The starting design is an 83-residue minibinder that lays its third and fourth helices against a mostly helical face of a bacterial DUF86 domain-containing protein.

Target: MGNKTVVYKQKVQDNLAESRKHLLRLENAFDALGQNYTFPMSKDTFSKILSSVEHLAYSDQIIYRFSKLQDCMGAKLFRSVLLYEGENINKPFLDILNQLEAINIINVDEWFEIRDLRNEIAHEYDDDEEKAIEIINAIFKLRDELDTILRAVESLII

Starting design: LVELVRALIKNSDNPPVALVLLLYQALQSGDAESFTAVHRIAVHFFLFHDDDDDDDYDDDDDDDDDDAFDKFFFLTLQYAKRQ

Backbone model:
């Protein structure tokens, strides 16, 4: 019983460290693009990004890191938080989200917005410039919520 | 060329590593057409790979893909400097 809490705390810390790496790379890519562009960006601005191999590489970093951050949080971090709290995690994912909301880690509606965007990236990004602009601007909007969730987890396990 | 790269990747045991190696070779040879073709396929693979990502999770494989993405990103920036 007591050793399980220490093991679960370490697992939360490991998942936080991975999540923080992804968020840092995401934020650094936005900072790099921010030297030449404003966010949320216009369709005319994205045409300029597409003409620069360097700027496009930072756009790719943004999309990749958002997807990895969402995957790490949803697949690893959230369940490890509940295990640390002594909860059963053998239940539907919606029940896991509702429990995390009850302890003020997440807002379920905002998490579904994040998950929906992640799924859109996996299935729909196919040379559609308007879609790419919408995705990057949506990530820009949602990045602060991701940081808020990580801060809530960090505060919980102090 | 694109079709050849896709066939090689489809038959690879480790597609992200193979993509990085092909990209590295194209960069070293100075072959811009090969670089562009491999890069285009690599972008689709890394960003839009719909391979069992829902709730099915595999820790160790994700770490290897993340290392390959870092190399892909670095090589892309090196290519940009040479332009």

Binder Phe46, Leu47 and Phe69 cover the area around target Tyr64, while binder Asp66 and Asp70 form salt bridges to the target's Lys21, Arg25 and Arg65 cluster. All structures and binding changes here are computed predictions, unconfirmed by experiment. Each round modifies the parent, the best binder so far.

## Round 1

Problem: Loop residue Asp55 has no lasting contact; Thr76 grazes target Val53 and Ala57. How does D55V/T76I fare?

Solution: It underperforms badly in silico. No reliable pose emerges, so contacts cannot explain why.

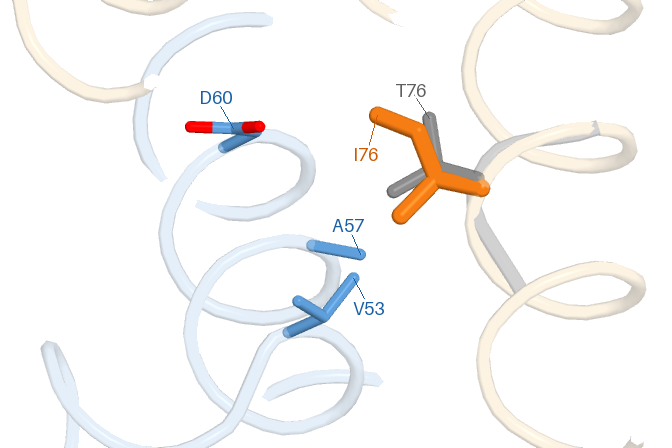
T76I near target Val53 and Ala57, with the old side chain gray, the new orange and target residues blue. Only one of the repeated predictions is pictured each time, with dashes for its possible hydrogen bonds; the text follows the consensus of the predictions, so the two can differ.

## Round 2

Problem: Leu47 rests against target Asp60 and Ile63; Asp55 is unengaged. What does L47R/D55Q do?

Solution: It is inferior by the score. Gln55 stays free, and Arg47 forms a salt bridge with target Asp60, perhaps too little compensation for lost nonpolar packing.

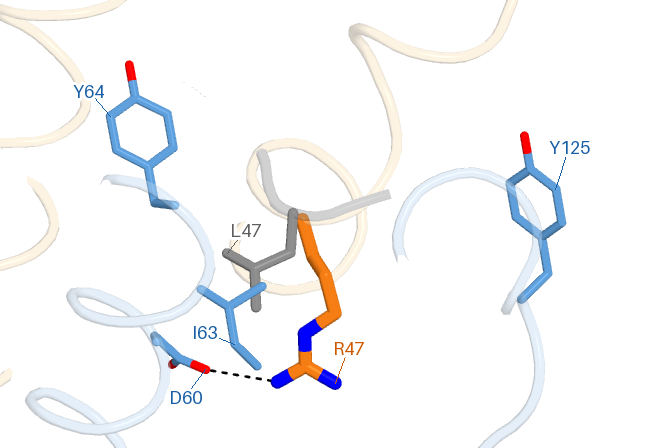
L47R beside target Asp60 and Ile63.

## Round 3

Problem: Phe69 lies against target Gln61 and Tyr64; Thr76 skims target Val53 and Ala57. What follows from F69V/T76L?

Solution: The variant is far inferior by the score and cannot be placed reliably. Valine may be too small to replace the ring, though both variants replacing Thr76 fare badly.

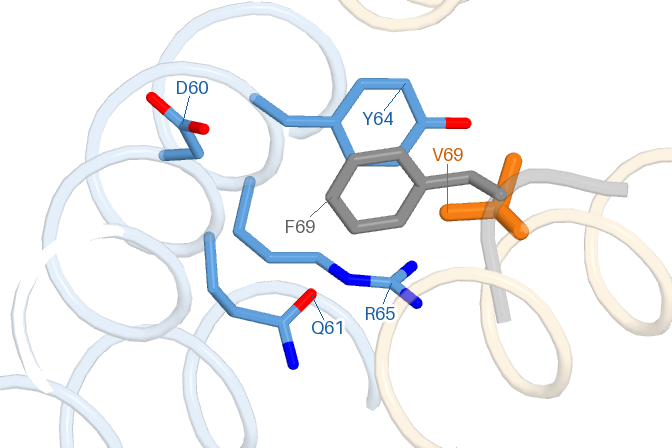
F69V beside target Gln61 and Tyr64.

## Round 4

Problem: Asp50 brushes target Ala122, and Asp62 brushes target Lys68. How does D50N/D62E compare?

Solution: It ties in silico, so the parent stays. Asn50 grazes target Arg118 and Ala122. The longer Glu62 pairs with target Lys76 but nears target Glu18, so attraction and repulsion may cancel.

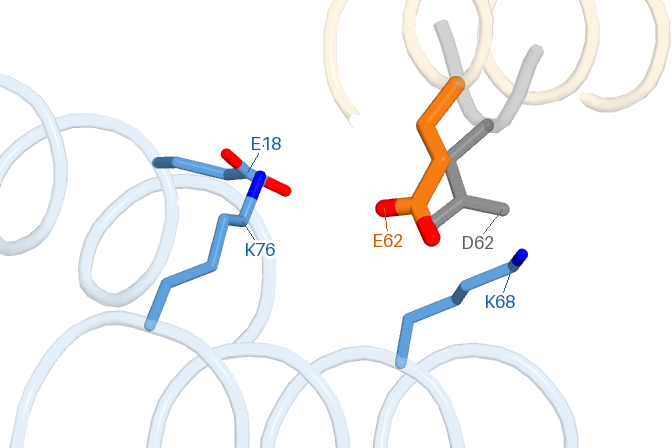
D62E among target Glu18, Lys68 and Lys76.

## Round 5

Problem: His44 lightly touches target Tyr125; Phe48 covers target Ile121. What about H44Y/F48K?

Solution: By the score it is much inferior, with no dependable pose. Charged lysine may suit the nonpolar patch poorly, but Tyr44 could also contribute.

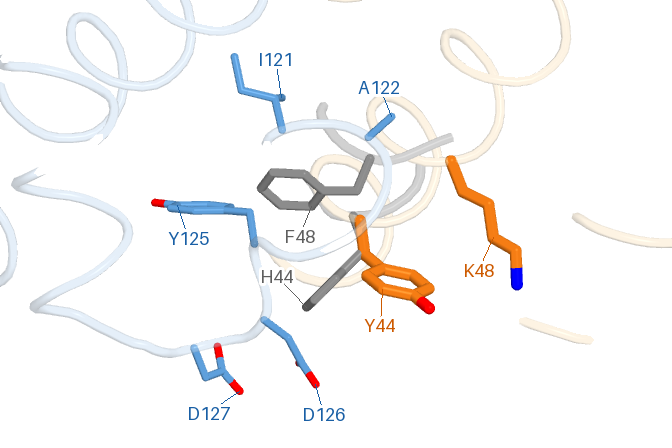
H44Y/F48K laid onto the parent's pose, near target Ile121 and Tyr125.

## Round 6

Problem: Phe48 meets target Ile121; Asp70 pairs with target Arg25 and Arg65. How does F48L/D70N perform?

Solution: It underperforms severely in silico, and its placement is uncertain. Neutral asparagine cannot keep those salt bridges, a plausible cause that is not separated from F48L.

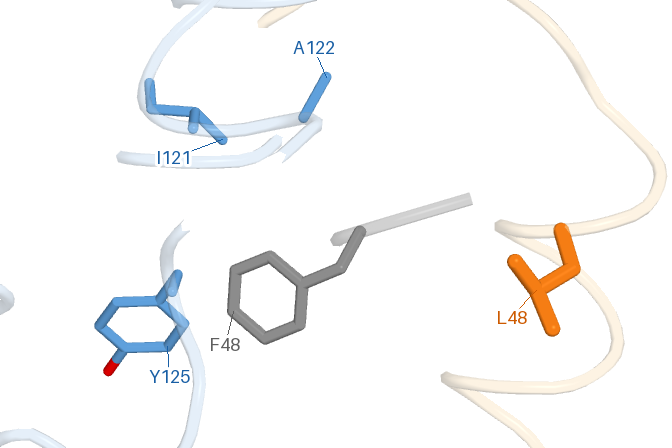
F48L laid onto the parent's pose, near target Ile121 and Tyr125.

## Round 7

Problem: Val43 just reaches target Asp60; Phe73 spans target Ala57, Tyr58 and Gln61. What comes of V43R/F73I?

Solution: It outperforms in silico and becomes the parent. Arg43 lies along target Leu56 and forms a salt bridge with target Asp60, while Ile73 keeps only target Ala57. Binder Leu47, Asp50 and Leu77 gain contacts with target Tyr64, Arg118 and Ala57, respectively. Charge pairing, closer seating or both may be responsible.

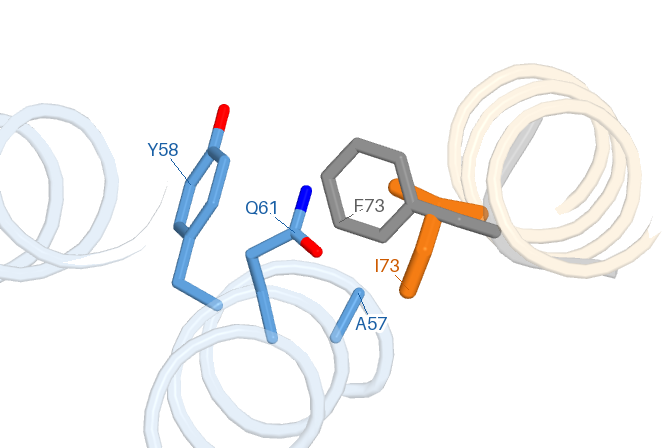
F73I beside target Ala57, Tyr58 and Gln61.

## Round 8

Problem: Phe72 grazes target Asp60; Leu77 nestles against target Glu54, Ala57 and Tyr58. Where does F72Y/L77R land?

Solution: It is far inferior by the score. Tyr72 hydrogen-bonds to target Asp60 and Arg77 to target Tyr58, but these bonds probably cannot replace leucine's packing.

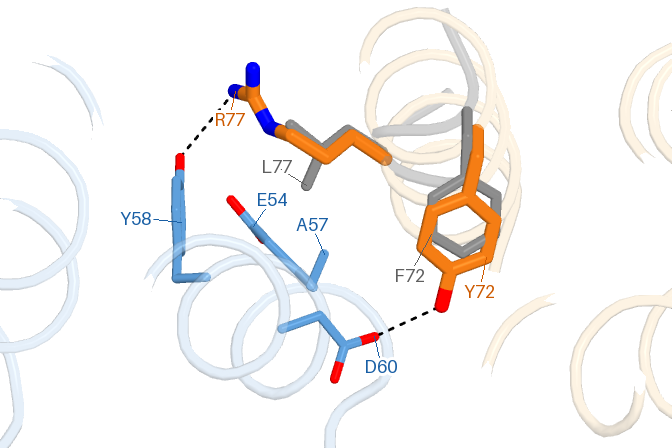
F72Y/L77R with target Glu54, Ala57, Tyr58 and Asp60.

## Round 9

Problem: Phe48 now leans on target Tyr125; Phe72 skims target Asp60. What happens with F48Y/F72K?

Solution: In silico it underperforms heavily, yielding no trustworthy pose. Losing the Phe72 ring might unsettle the binder, but the contacts offer no clear explanation.

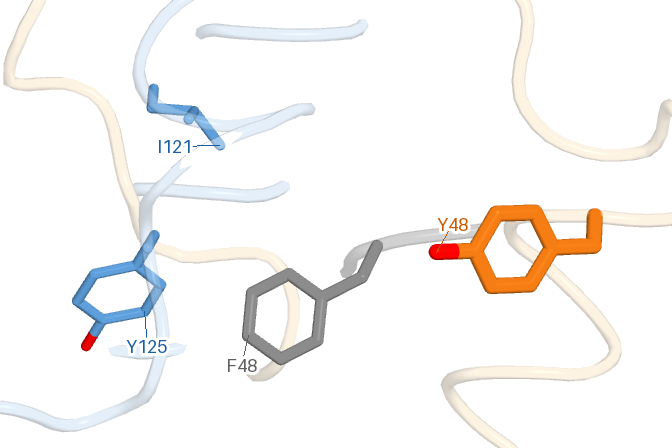
F48Y laid onto the parent's pose, near target Ile121 and Tyr125.

## Round 10

Problem: Asp50 pairs with target Arg118 but sits near target Asp71; Asp65 brushes target Tyr64. How does D50A/D65E fare?

Solution: Superior by the score, it becomes the parent. Ala50 gives up steady contact, and Glu65 forms a salt bridge with target Lys68. Relieved repulsion, glutamate's longer reach or both could explain the gain.

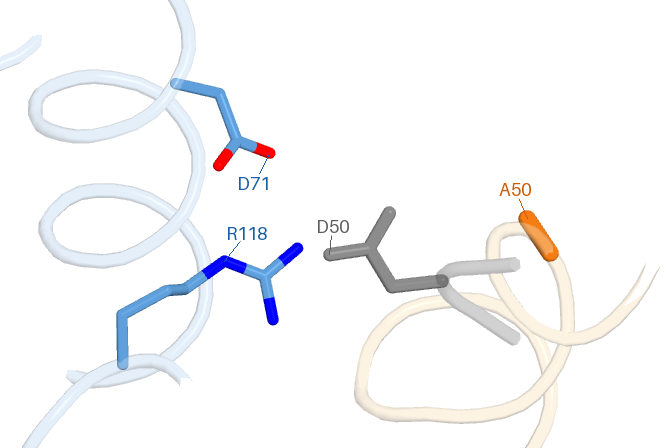
D50A near target Asp71 and Arg118.

## Round 11

Problem: His39 has no stable contact; Phe69 sits against target Gln61 and Tyr64. What does H39Y/F69Y do?

Solution: The pair underperforms in silico. Tyr39 grazes target Leu56 and Asp60, Tyr69 keeps the ring's partners, and binder Asp62 loses a salt bridge to target Lys76. The added hydroxyl at 69 may be poorly accommodated.

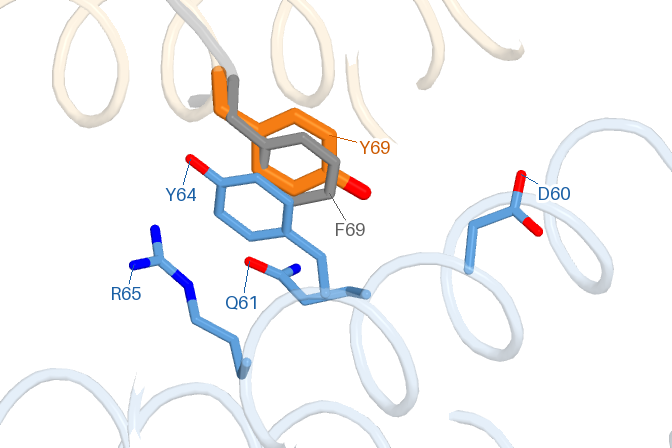
F69Y beside target Gln61 and Tyr64.

## Round 12

Problem: Asp51 lies near the like-charged target Asp71; Phe69 contacts target Gln61 and Tyr64. What about D51N/F69Y?

Solution: It is inferior by the score. Asn51 makes a backbone hydrogen bond with target Arg118 and Tyr69 retains its packing, but binder Leu47 loses target Tyr64. Suspicion falls on F69Y, the replacement shared with the previous round.

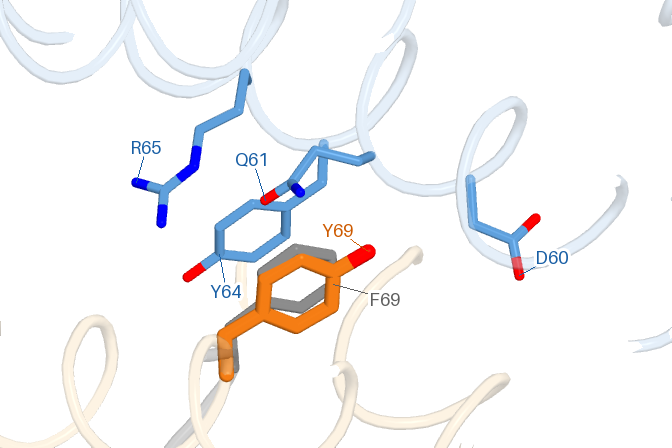
F69Y among target Asp60, Gln61, Tyr64 and Arg65.

## Round 13

Problem: Asp51 neighbors target Asp71; Ile73 rests on target Ala57. How does D51N/I73M compare?

Solution: The score is about level, and the parent stays. Asn51 brushes target Arg118. Met73 adds target Gln61, possibly offset by binder Asp62 losing target Lys76. D51N appears tolerated, further implicating F69Y in Round 12.

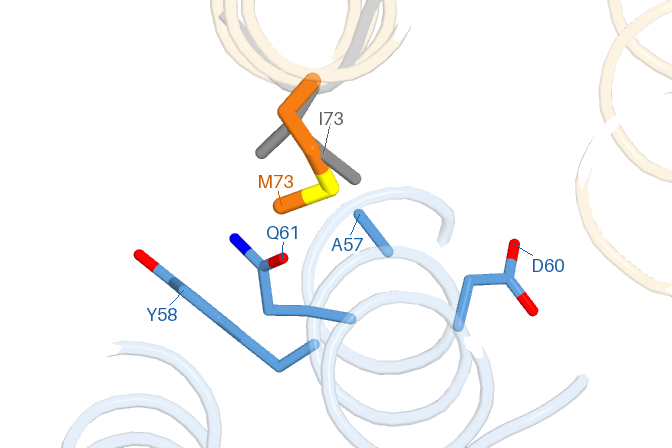
I73M beside target Ala57 and Gln61.

## Round 14

Problem: Phe48 now covers target Ile121, Tyr125 and Asp126; Asp62 pairs with target Lys76 near target Glu18. What follows from F48I/D62A?

Solution: Little changes in silico, so neither replacement is kept. Ile48 holds target Tyr125, Ala62 disengages, and binder Arg43 gains a salt bridge with target Asp127. Removing attraction and repulsion together at 62 may cost little.

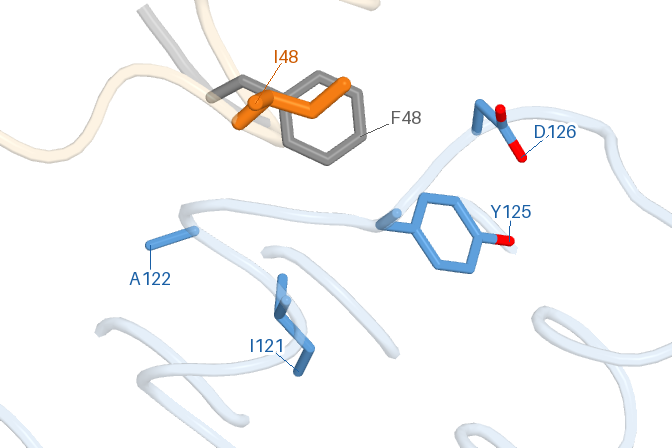
F48I near target Ile121, Tyr125 and Asp126.

## Round 15

Problem: Leu47 fits among target Asp60, Ile63, Tyr64 and Tyr125; Asp51 is near target Asp71. How does L47E/D51V perform?

Solution: It underperforms sharply in silico. The pose shifts, and Val51 only grazes target Arg118. Glu47 hydrogen-bonds to target Tyr125 but approaches target Asp60 and Asp126, likely trading hydrophobic fit for repulsion.

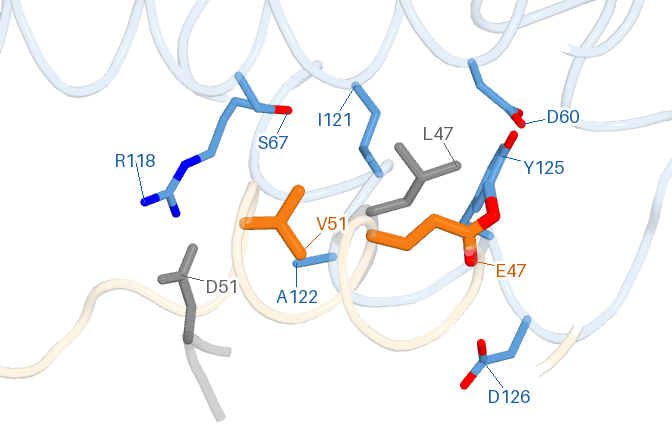
L47E/D51V with target Asp60, Arg118, Tyr125 and Asp126.

## Round 16

Problem: Phe48 contacts target Ile121, Tyr125 and Asp126; Asp51 adjoins target Asp71. What comes of F48Y/D51N?

Solution: It roughly matches the parent by the score and is not kept. Tyr48 lies against target Glu124 and Tyr125, while Asn51 skims target Asp71 and Arg118. Tyrosine seems acceptable here, pointing toward F72K in Round 9, although that parent differs.

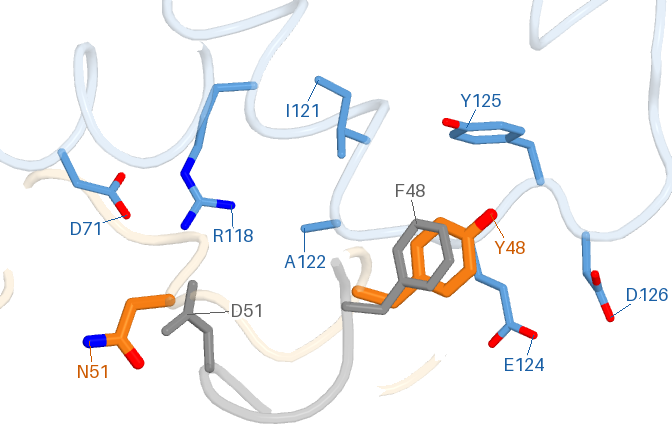
F48Y/D51N with target Asp71, Arg118, Glu124 and Tyr125.

## What the target favors

The best design is that of Round 10, carrying V43R/D50A/D65E/F73I. It outperforms the start in silico, with a confidently predicted interface.

Final design: LVELVRALIKNSDNPPVALVLLLYQALQSGDAESFTAVHRIARHFFLFHADDDDDDYDDDDDDDEDDAFDKFIFLTLQYAKRQ

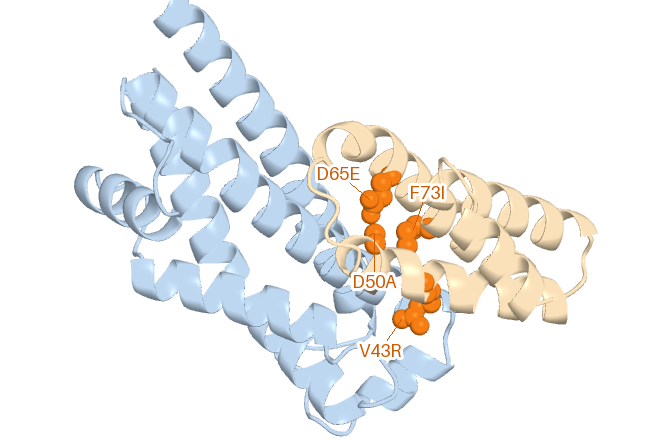
The final complex, with the target pale blue, the binder pale orange and the replaced side chains as orange spheres.

The predictions favor a nonpolar center on the binder: Phe46, Leu47 and Phe69 around target Tyr64, with Ile73, Leu77, Tyr79 and Ala80 along target Val53 to Tyr58. Around it they favor complementary charges: binder Arg43 for target Asp60, binder Glu65 for target Lys68, and binder Asp66 and Asp70 for the target's basic cluster. Binder position 48 appears to accept phenylalanine, isoleucine or tyrosine, and 73 also accepts methionine.

Because replacements come in pairs, individual effects remain inferences. The predictions argue against charge at binder positions 47, 48, 72 and 77, valine or tyrosine at 69, neutralizing Asp70, and larger nonpolar residues at 76. They favor preserving hydrophobic packing over exchanging it for a new polar bond.